Scientist: The starting design is a nanobody against a Flavobacteriales protein containing an EF-Tu/EF1A C-terminal domain.

Target: MSTSSEIFAQIAFLSTKNGGRSVPFGQGFSPKLVFDSSPCEYFTIFNLSDSDTLFPGDQIKLQLQIKGNPGIHLHKGASFILLEGQRTIGSGTIMDILSEQ

Starting nanobody: QVQLQESGGGLVQAGGSLRLSCAASGSDVSLMPMGWYRQAPGKEREFVAGIRTDGETYYADSVKGRFTISRDNDTVYLQMNSLKPEDTAVYYCAAFLLRTEGPRPIDSYWGQGTQVTVSS

The two are predicted to dock like this:
Amino acid sequence: MSTSSEIFAQIAFLSTKNGGRSVPFGQGFSPKLVFDSSPCEYFTIFNLSDSDTLFPGDQIKLQLQIKGNPGIHLHKGASFILLEGQRTIGSGTIMDILSEQ
Amino acid sequence: QVQLQESGGGLVQAGGSLRLSCAASGSDVSLMPMGWYRQAPGKEREFVAGIRTDGETYYADSVKGRFTISRDNDTVYLQMNSLKPEDTAVYYCAAFLLRTEGPRPIDSYWGQGTQVTVSS
């Protein structure tokens, strides 16, 4: 199993009023990912360019990289949350696994 | 396609006010989140204010309480009060289309910018 995986996921970002981020996010956005099936946190890299902006409350399908080796937790249909520090900022579901390295 | 044109920039003394406008044209622009960004010489472009289609607004900490973003159909405004020399920058209007298909998750549209200069 590789040290990183590329996935395509459906993500719903929490609105600010529901406890999400208070500002938009763009390039360099690197939340932690936690699968519903495991307490382990994984670093992520979102595929965003320097001209892209996402707002709290947005729902989007996008590609992201998960660093590390989640093992059996990494599969189509797996659910996860996104964290920034202790704050849950969104949730999502894996739609496809594009590569594992 | 979406086209954006900013206006309302200019020279103003510190403590003054300016109102920027962004006229948007194109298919379904009223369905896209929009925002204002700025770039001072030698600095990276930074977020200033944003507005979602449901009217929810967001502000950078440096402008909160002084700037107000608003939207009237396909025109977005930035009311800038209590201006400071550090607000000097080129201000850009932007709109973001969230994609469900294709190679990129977001199509981003930008205007050409309008200069705001705040003298001390």

How does it sit?

Colleague: The prediction gives it no dependable placement on the target. All the structures and effects here are computed, so real binding may differ. Residues are numbered sequentially along each chain, without an antibody numbering scheme.

Scientist: Does the variant with Gly50His, Ile51Asn and Arg52Ala in CDR2 weaken or strengthen association with the target?

Colleague: It's predicted to weaken it. Neighbouring positions gain bulk, lose a hydrophobic group and lose a positive charge, but neither design settles on the target, so contacts can't explain the decline.

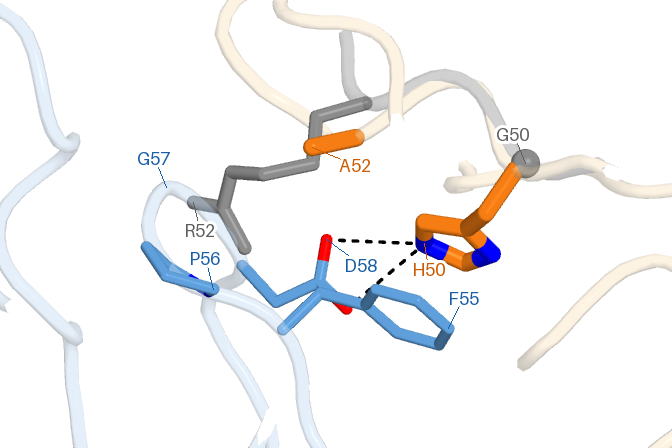
Arg52Ala and Gly50His near target Phe55 and Asp58, with the old binder overlaid on the new pose, old side chains gray, new ones orange and target residues blue. The close-ups each come from a single predicted structure, whose polar contacts are dashed; the text follows the consensus of the predictions, so the two can differ.

Scientist: Is binding impaired by Gly50Glu, Ile51Leu and Tyr58Asp?

Colleague: Yes, it's predicted to be impaired. CDR2 gains acidic groups and gives up an aromatic ring. With the placement still uncertain, I can't single out a cause.

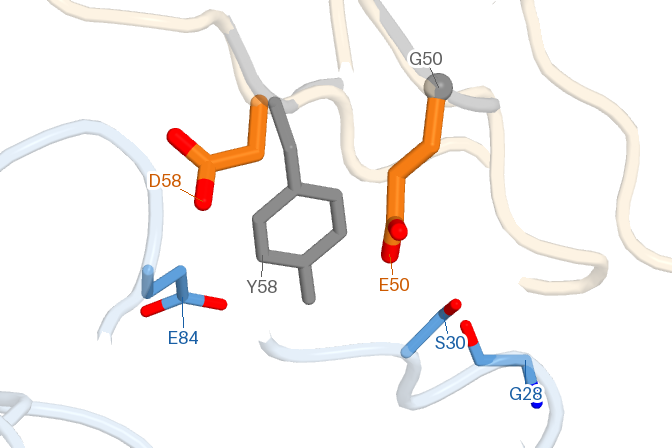
Tyr58Asp and Gly50Glu near target Gly28, Ser30 and Glu84, with the old binder overlaid on the new pose.

Scientist: Could you help me understand how Arg52Tyr alone affects recognition?

Colleague: Predicted recognition suffers. A flexible, positive CDR2 side chain becomes a neutral ring, but there is no trustworthy interface to show why that matters.

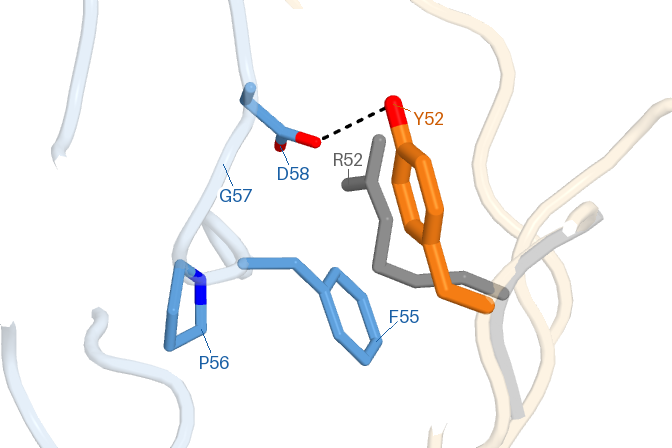
Arg52Tyr with target Phe55, Pro56, Gly57 and Asp58.

Scientist: How does Tyr58Thr look for binding?

Colleague: Poor; modelled binding deteriorates. Threonine keeps a hydroxyl but has much less surface for packing. That might matter, though the pose remains unresolved.

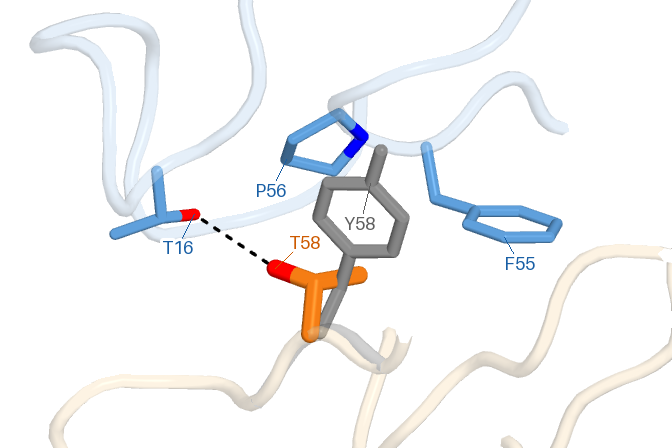
Tyr58Thr near target Thr16, Phe55 and Pro56, with the old binder overlaid on the new pose.

Scientist: What does Ile106Leu, in CDR3, do to complex formation?

Colleague: It's predicted to leave it about the same. The mutation only reshapes a hydrophobic side chain, and the binder still finds no definite position. The starting design remains the running best.

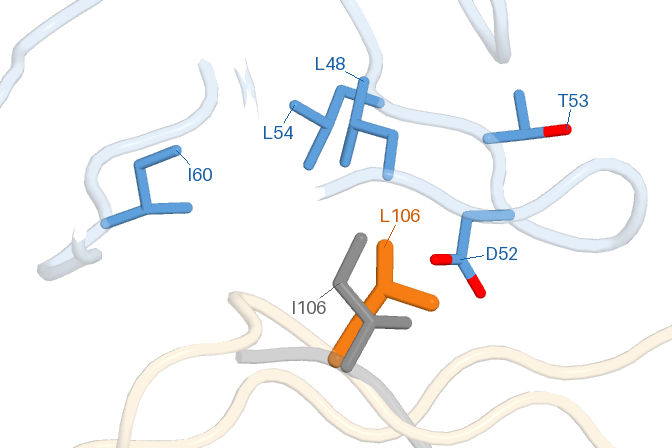
Ile106Leu with target Leu48, Asp52, Thr53, Leu54 and Ile60.

Scientist: Does Arg104Tyr weaken or strengthen the association?

Colleague: It weakens it in the prediction. CDR3 loses a positive charge that could pair with an acidic group, although no reliable contacts support that explanation at this stage.

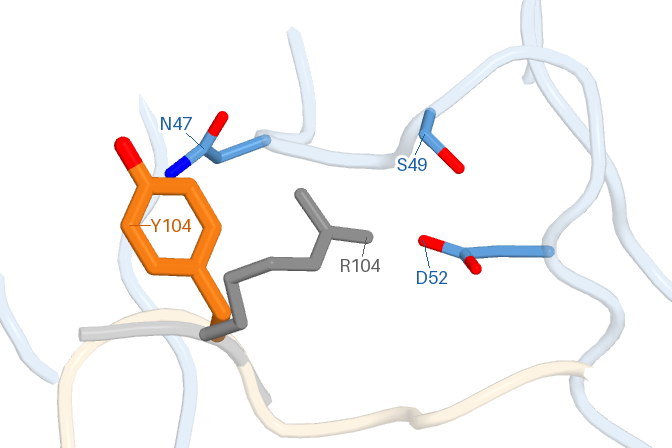
Arg104Tyr with target Asn47, Ser49 and Asp52.

Scientist: Is binding impaired by Arg99Glu with Pro105Glu?

Colleague: Yes, as modelled. CDR3 becomes more negative and loses a proline's backbone restraint. Either could contribute, and without a settled pose I can't separate them.

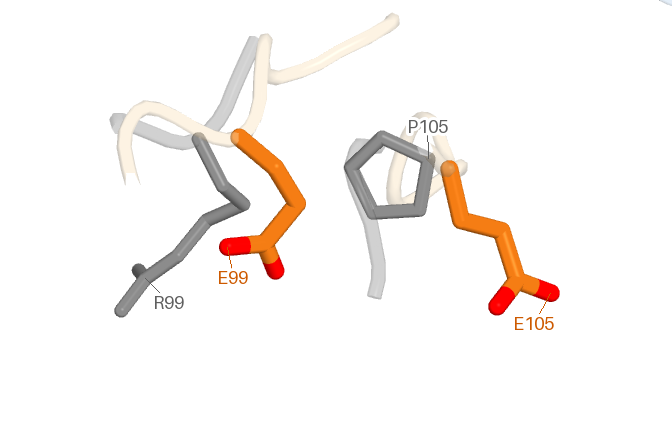
Pro105Glu and Arg99Glu, with the old binder overlaid on the new pose and no target residue close enough to draw.

Scientist: Help me understand the effect of Pro33Asn with Ile106Thr on recognition.

Colleague: Predicted recognition improves, and a well-defined pose appears. Asn33 in CDR1 lies against target Phe55 and hydrogen-bonds to target Asp58, while Thr106 in CDR3 hydrogen-bonds to target Asp52. Both supply donors that proline and isoleucine side chains lack, which plausibly suits this acidic stretch. Neither mutation gets sole credit, and both carry forward into the new running best.

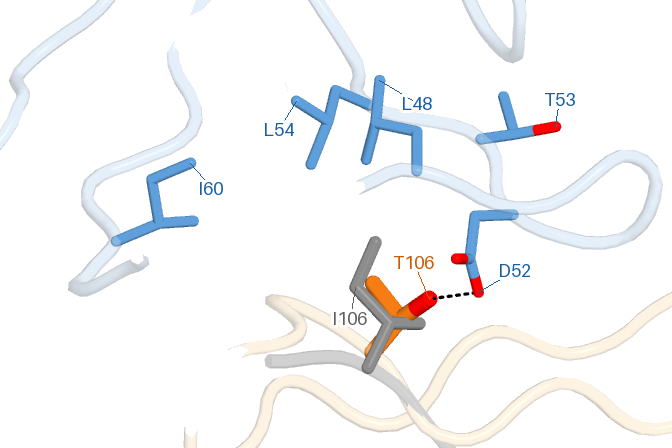
Ile106Thr with target Leu48, Asp52, Thr53, Leu54 and Ile60.

Scientist: How do Pro103Ala and Ser108Leu look for binding?

Colleague: Very poor; predicted binding drops sharply and the pose becomes uncertain. In the running best, CDR3's Pro103 rests on target Gln63 and hydrogen-bonds through its backbone to target Asn47 and Gln63. Ser108 hydrogen-bonds to target Asp52 and the backbone of target Ser51. Leucine has no hydroxyl for that job, and alanine may loosen the loop.

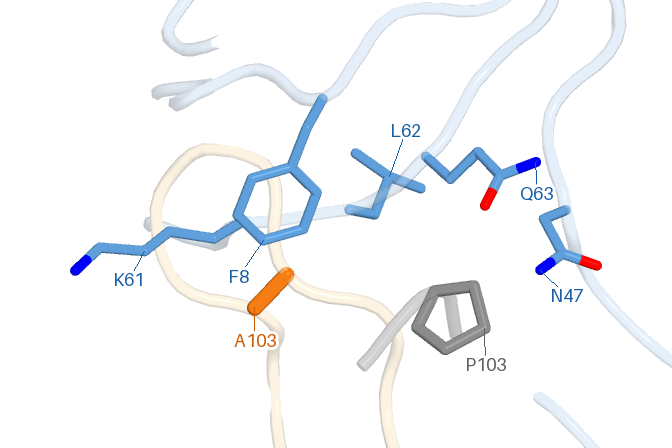
Pro103Ala near target Asn47, Leu62 and Gln63, with the variant overlaid on the earlier pose.

Scientist: What does Asn33Asp do to complex formation?

Colleague: It's predicted to be strongly disfavoured, with no stable placement left. Aspartate is nearly the size of asparagine, but replaces the amide donor with a negative charge. It probably repels target Asp58, the very residue Asn33 hydrogen-bonds to.

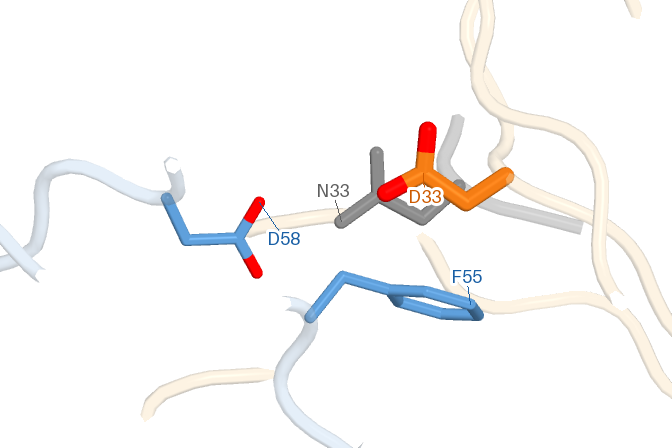
Asn33Asp with target Phe55 and Asp58.

Scientist: Do Arg52Asp, Phe96Glu and Pro103Tyr together weaken or strengthen the association?

Colleague: They greatly weaken the modelled association, and the pose dissolves. In the running best, binder Arg52 forms a salt bridge with target Asp58, lies against target Phe55 and hydrogen-bonds to the backbone of target Pro56 and Gly57. Phe96, in CDR3, covers target Thr53 and Phe55, where a charged glutamate seems ill suited. Pro103 changes too, so the blame can't be assigned.

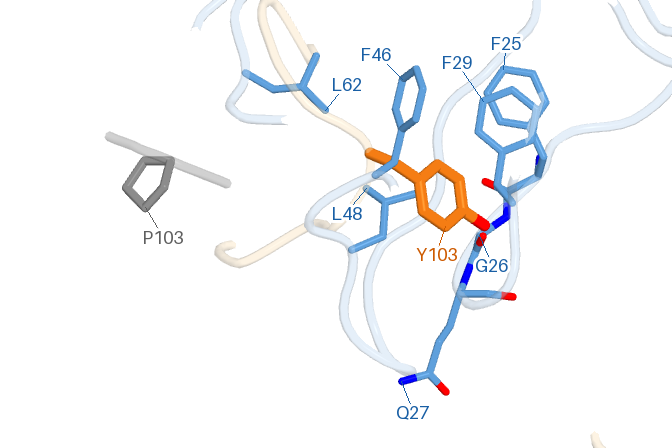
Pro103Tyr near target Phe25, Phe29, Phe46 and Leu48, with the variant overlaid on the earlier pose.

Scientist: Is binding impaired by Phe96Asn, Leu98Tyr and Thr106Arg in CDR3?

Colleague: Yes, severely in the prediction, leaving no clear pose. Asn96 lacks the ring that meets target Phe55, and Tyr98 is bulkier than the leucine lying against target Asp58. Arg106 could in principle pair with target Asp52, but may be too long to replace threonine's hydrogen bond. Any of these could be responsible.

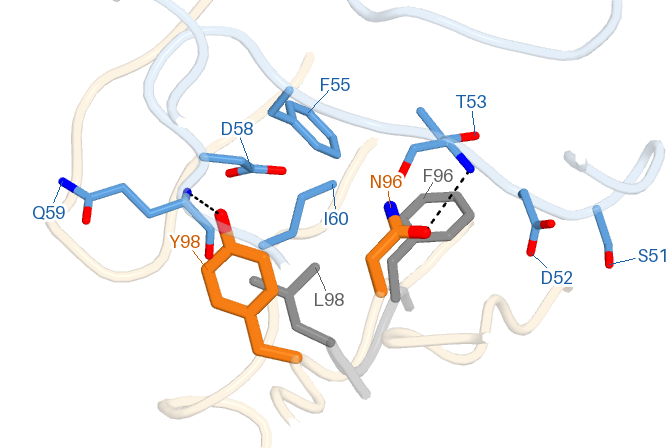
Leu98Tyr and Phe96Asn with target Thr53, Phe55, Asp58 and Ile60.

Scientist: How do Ile51Val, Tyr58Phe and Phe96Trp affect recognition?

Colleague: Predicted recognition suffers badly, and the placement is again unreliable. Binder Ile51 only grazes target Phe55. Binder Tyr58 packs against target Phe55 and Pro56 and hydrogen-bonds to the latter's backbone, which a phenylalanine side chain cannot do. Trp96 may crowd target Thr53 and Phe55. Each mutation looks conservative, and their effects aren't separated.

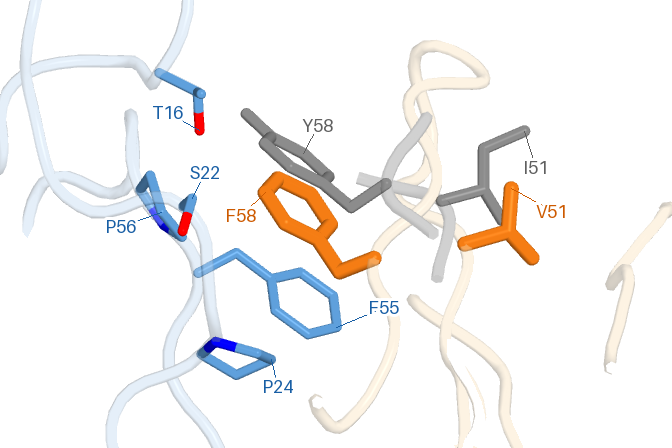
Tyr58Phe and Ile51Val with target Pro24, Phe55 and Pro56.

Scientist: How do Gly50Glu and Ser108Glu look for binding?

Colleague: Very poor; computed binding falls steeply and the defined pose disappears. Binder Gly50 just brushes target Phe55, so there may be little room for glutamate. Glu108 replaces a hydroxyl bonded to target Asp52 with a charge likely to repel it.

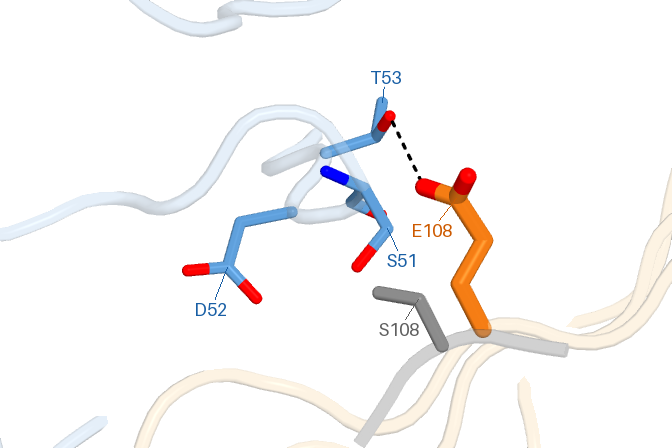
Ser108Glu with target Ser51, Asp52 and Thr53.

Scientist: What do Arg52Asp, Tyr58Leu and Arg99Asn do to complex formation?

Colleague: It's predicted to be strongly favoured, and all three carry forward into the running best. Binder Leu58 gives up tyrosine's hydrogen bond but packs against target Pro24 as well as Phe55 and Pro56, a nonpolar surface that should suit it. Binder Asp52 only skims target Phe55 and Pro56, so arginine's salt bridge and hydrogen bonds prove dispensable in this combination. Asn99 lightly touches target Ile60, where Arg99 had no consistent partner.

Contacts shift elsewhere too. Binder Pro105 now meets target Asp52, while Thr106 packs against target Leu54 and hydrogen-bonds to the backbone of target Thr53. Hydrogen bonds go missing from binder Tyr37 to target Thr53, Arg45 to target Asp50, and Pro103 to target Gln63. The gain may reflect this broader resettling, and no single mutation can claim it.

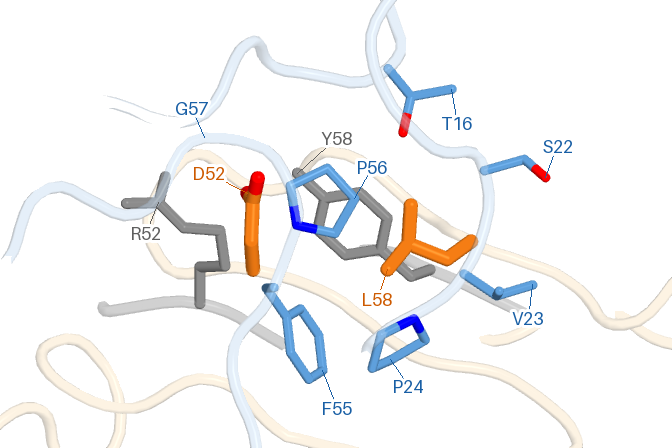
Tyr58Leu and Arg52Asp with target Val23, Pro24, Phe55 and Pro56.

Scientist: Does Asp52Thr in the binder weaken or strengthen the association?

Colleague: It's expected to strengthen it, and becomes part of the running best. Thr52 packs against target Phe55, which aspartate hardly reached. A compact, neutral side chain with a methyl group probably suits that ring better in this pose. Binder Glu56 also gains packing and a backbone hydrogen bond with target Thr16, and Arg104 gains a salt bridge with target Asp52.

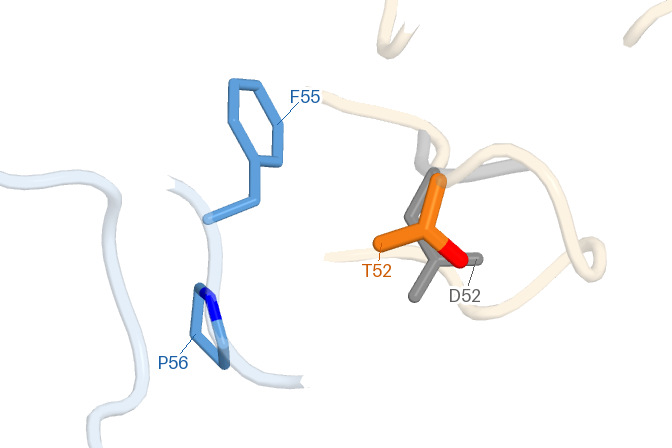
Asp52Thr with target Phe55 and Pro56.

Scientist: Is binding impaired by Leu98Phe, Pro105Ala and Ser108Asn?

Colleague: Yes, predicted binding is much weaker, although the pose holds. Phe98 keeps leucine's contacts with target Asp58 and Ile60. Asn108 keeps the hydrogen bond to the backbone of target Ser51 and adds one to target Thr53. Ala105 gains a backbone hydrogen bond to target Asp52 but loses proline's packing against target Leu48 and Leu62. The Arg104 salt bridge and a Thr106 hydrogen bond, both to target Asp52, also vanish. I infer that these losses outweigh the new bonds, perhaps because proline shapes the loop, though its effect isn't isolated.

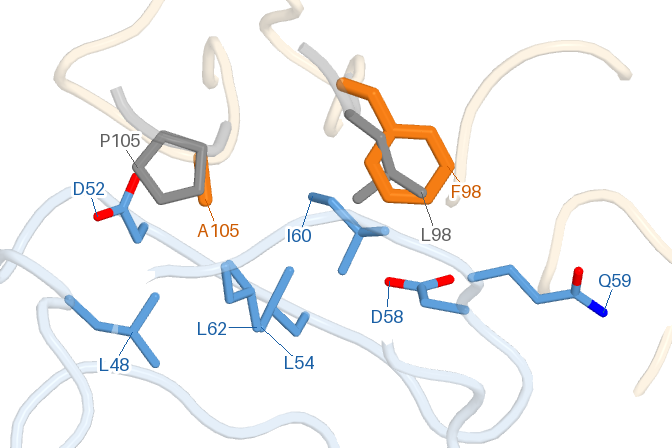
Pro105Ala and Leu98Phe with target Leu48, Asp52, Asp58, Ile60 and Leu62.

Scientist: Help me understand how Asn33Tyr affects recognition.

Colleague: Predicted recognition suffers greatly, and the binder loses its clear placement. Tyrosine is probably too large to sit against target Phe55 while hydrogen-bonding to target Asp58. Together with the aspartate result, this suggests position 33 needs a small, neutral donor.

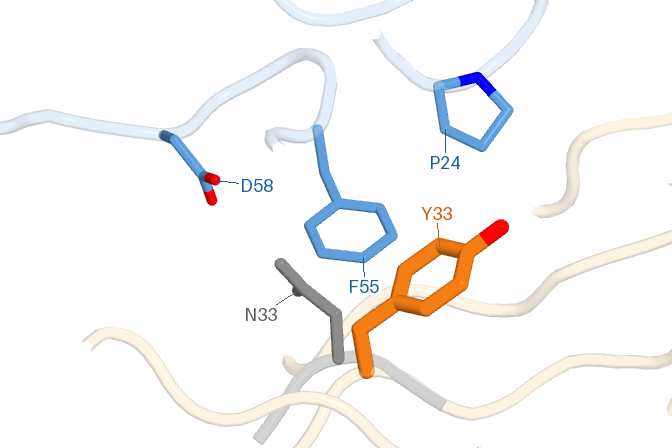
Asn33Tyr with target Pro24, Phe55 and Asp58.

Scientist: Which design is best overall?

Colleague: The one carrying Pro33Asn, Arg52Thr, Tyr58Leu, Arg99Asn and Ile106Thr. It has a confidently modelled interface and far better predicted binding than the start.

Final nanobody: QVQLQESGGGLVQAGGSLRLSCAASGSDVSLMNMGWYRQAPGKEREFVAGITTDGETLYADSVKGRFTISRDNDTVYLQMNSLKPEDTAVYYCAAFLLNTEGPRPTDSYWGQGTQVTVSS

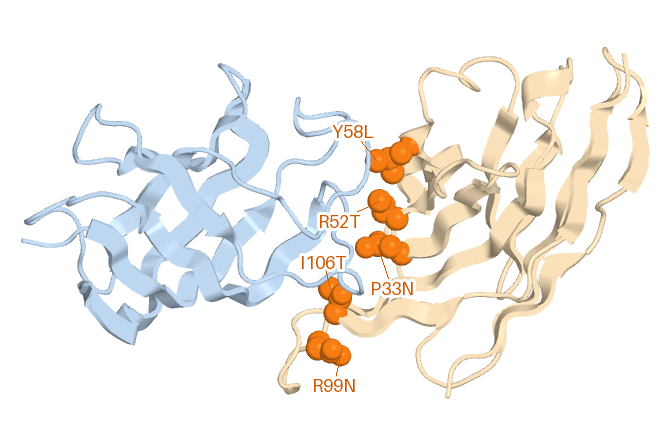
The whole final complex, with the target pale blue, the binder pale orange and side chains that differ from the start as orange spheres.

Scientist: So what does this target want from a binder?

Colleague: The predictions favour close packing around target Phe55, supplied by binder Asn33, Thr52, Leu58 and Phe96. Leu58 and framework Phe47 extend that cover over target Val23 and Pro24. In CDR3, Leu98 covers target Ile60, and Pro105 covers target Leu48 and Leu62.

For the polar groups, they favour well-placed donors: Asn33 for target Asp58, Thr106 and the positive Arg104 for target Asp52, and Ser108 for the backbone of target Ser51. Binder Glu56 adds hydrogen bonds to the backbone of target Thr16 and Lys17.

The clearest things to avoid are a negative charge or a large ring at binder position 33. Replacing Phe96, Pro105 or Ser108, or putting larger side chains at 50 and 98, also looks unfavourable, though that evidence comes only from combined mutations.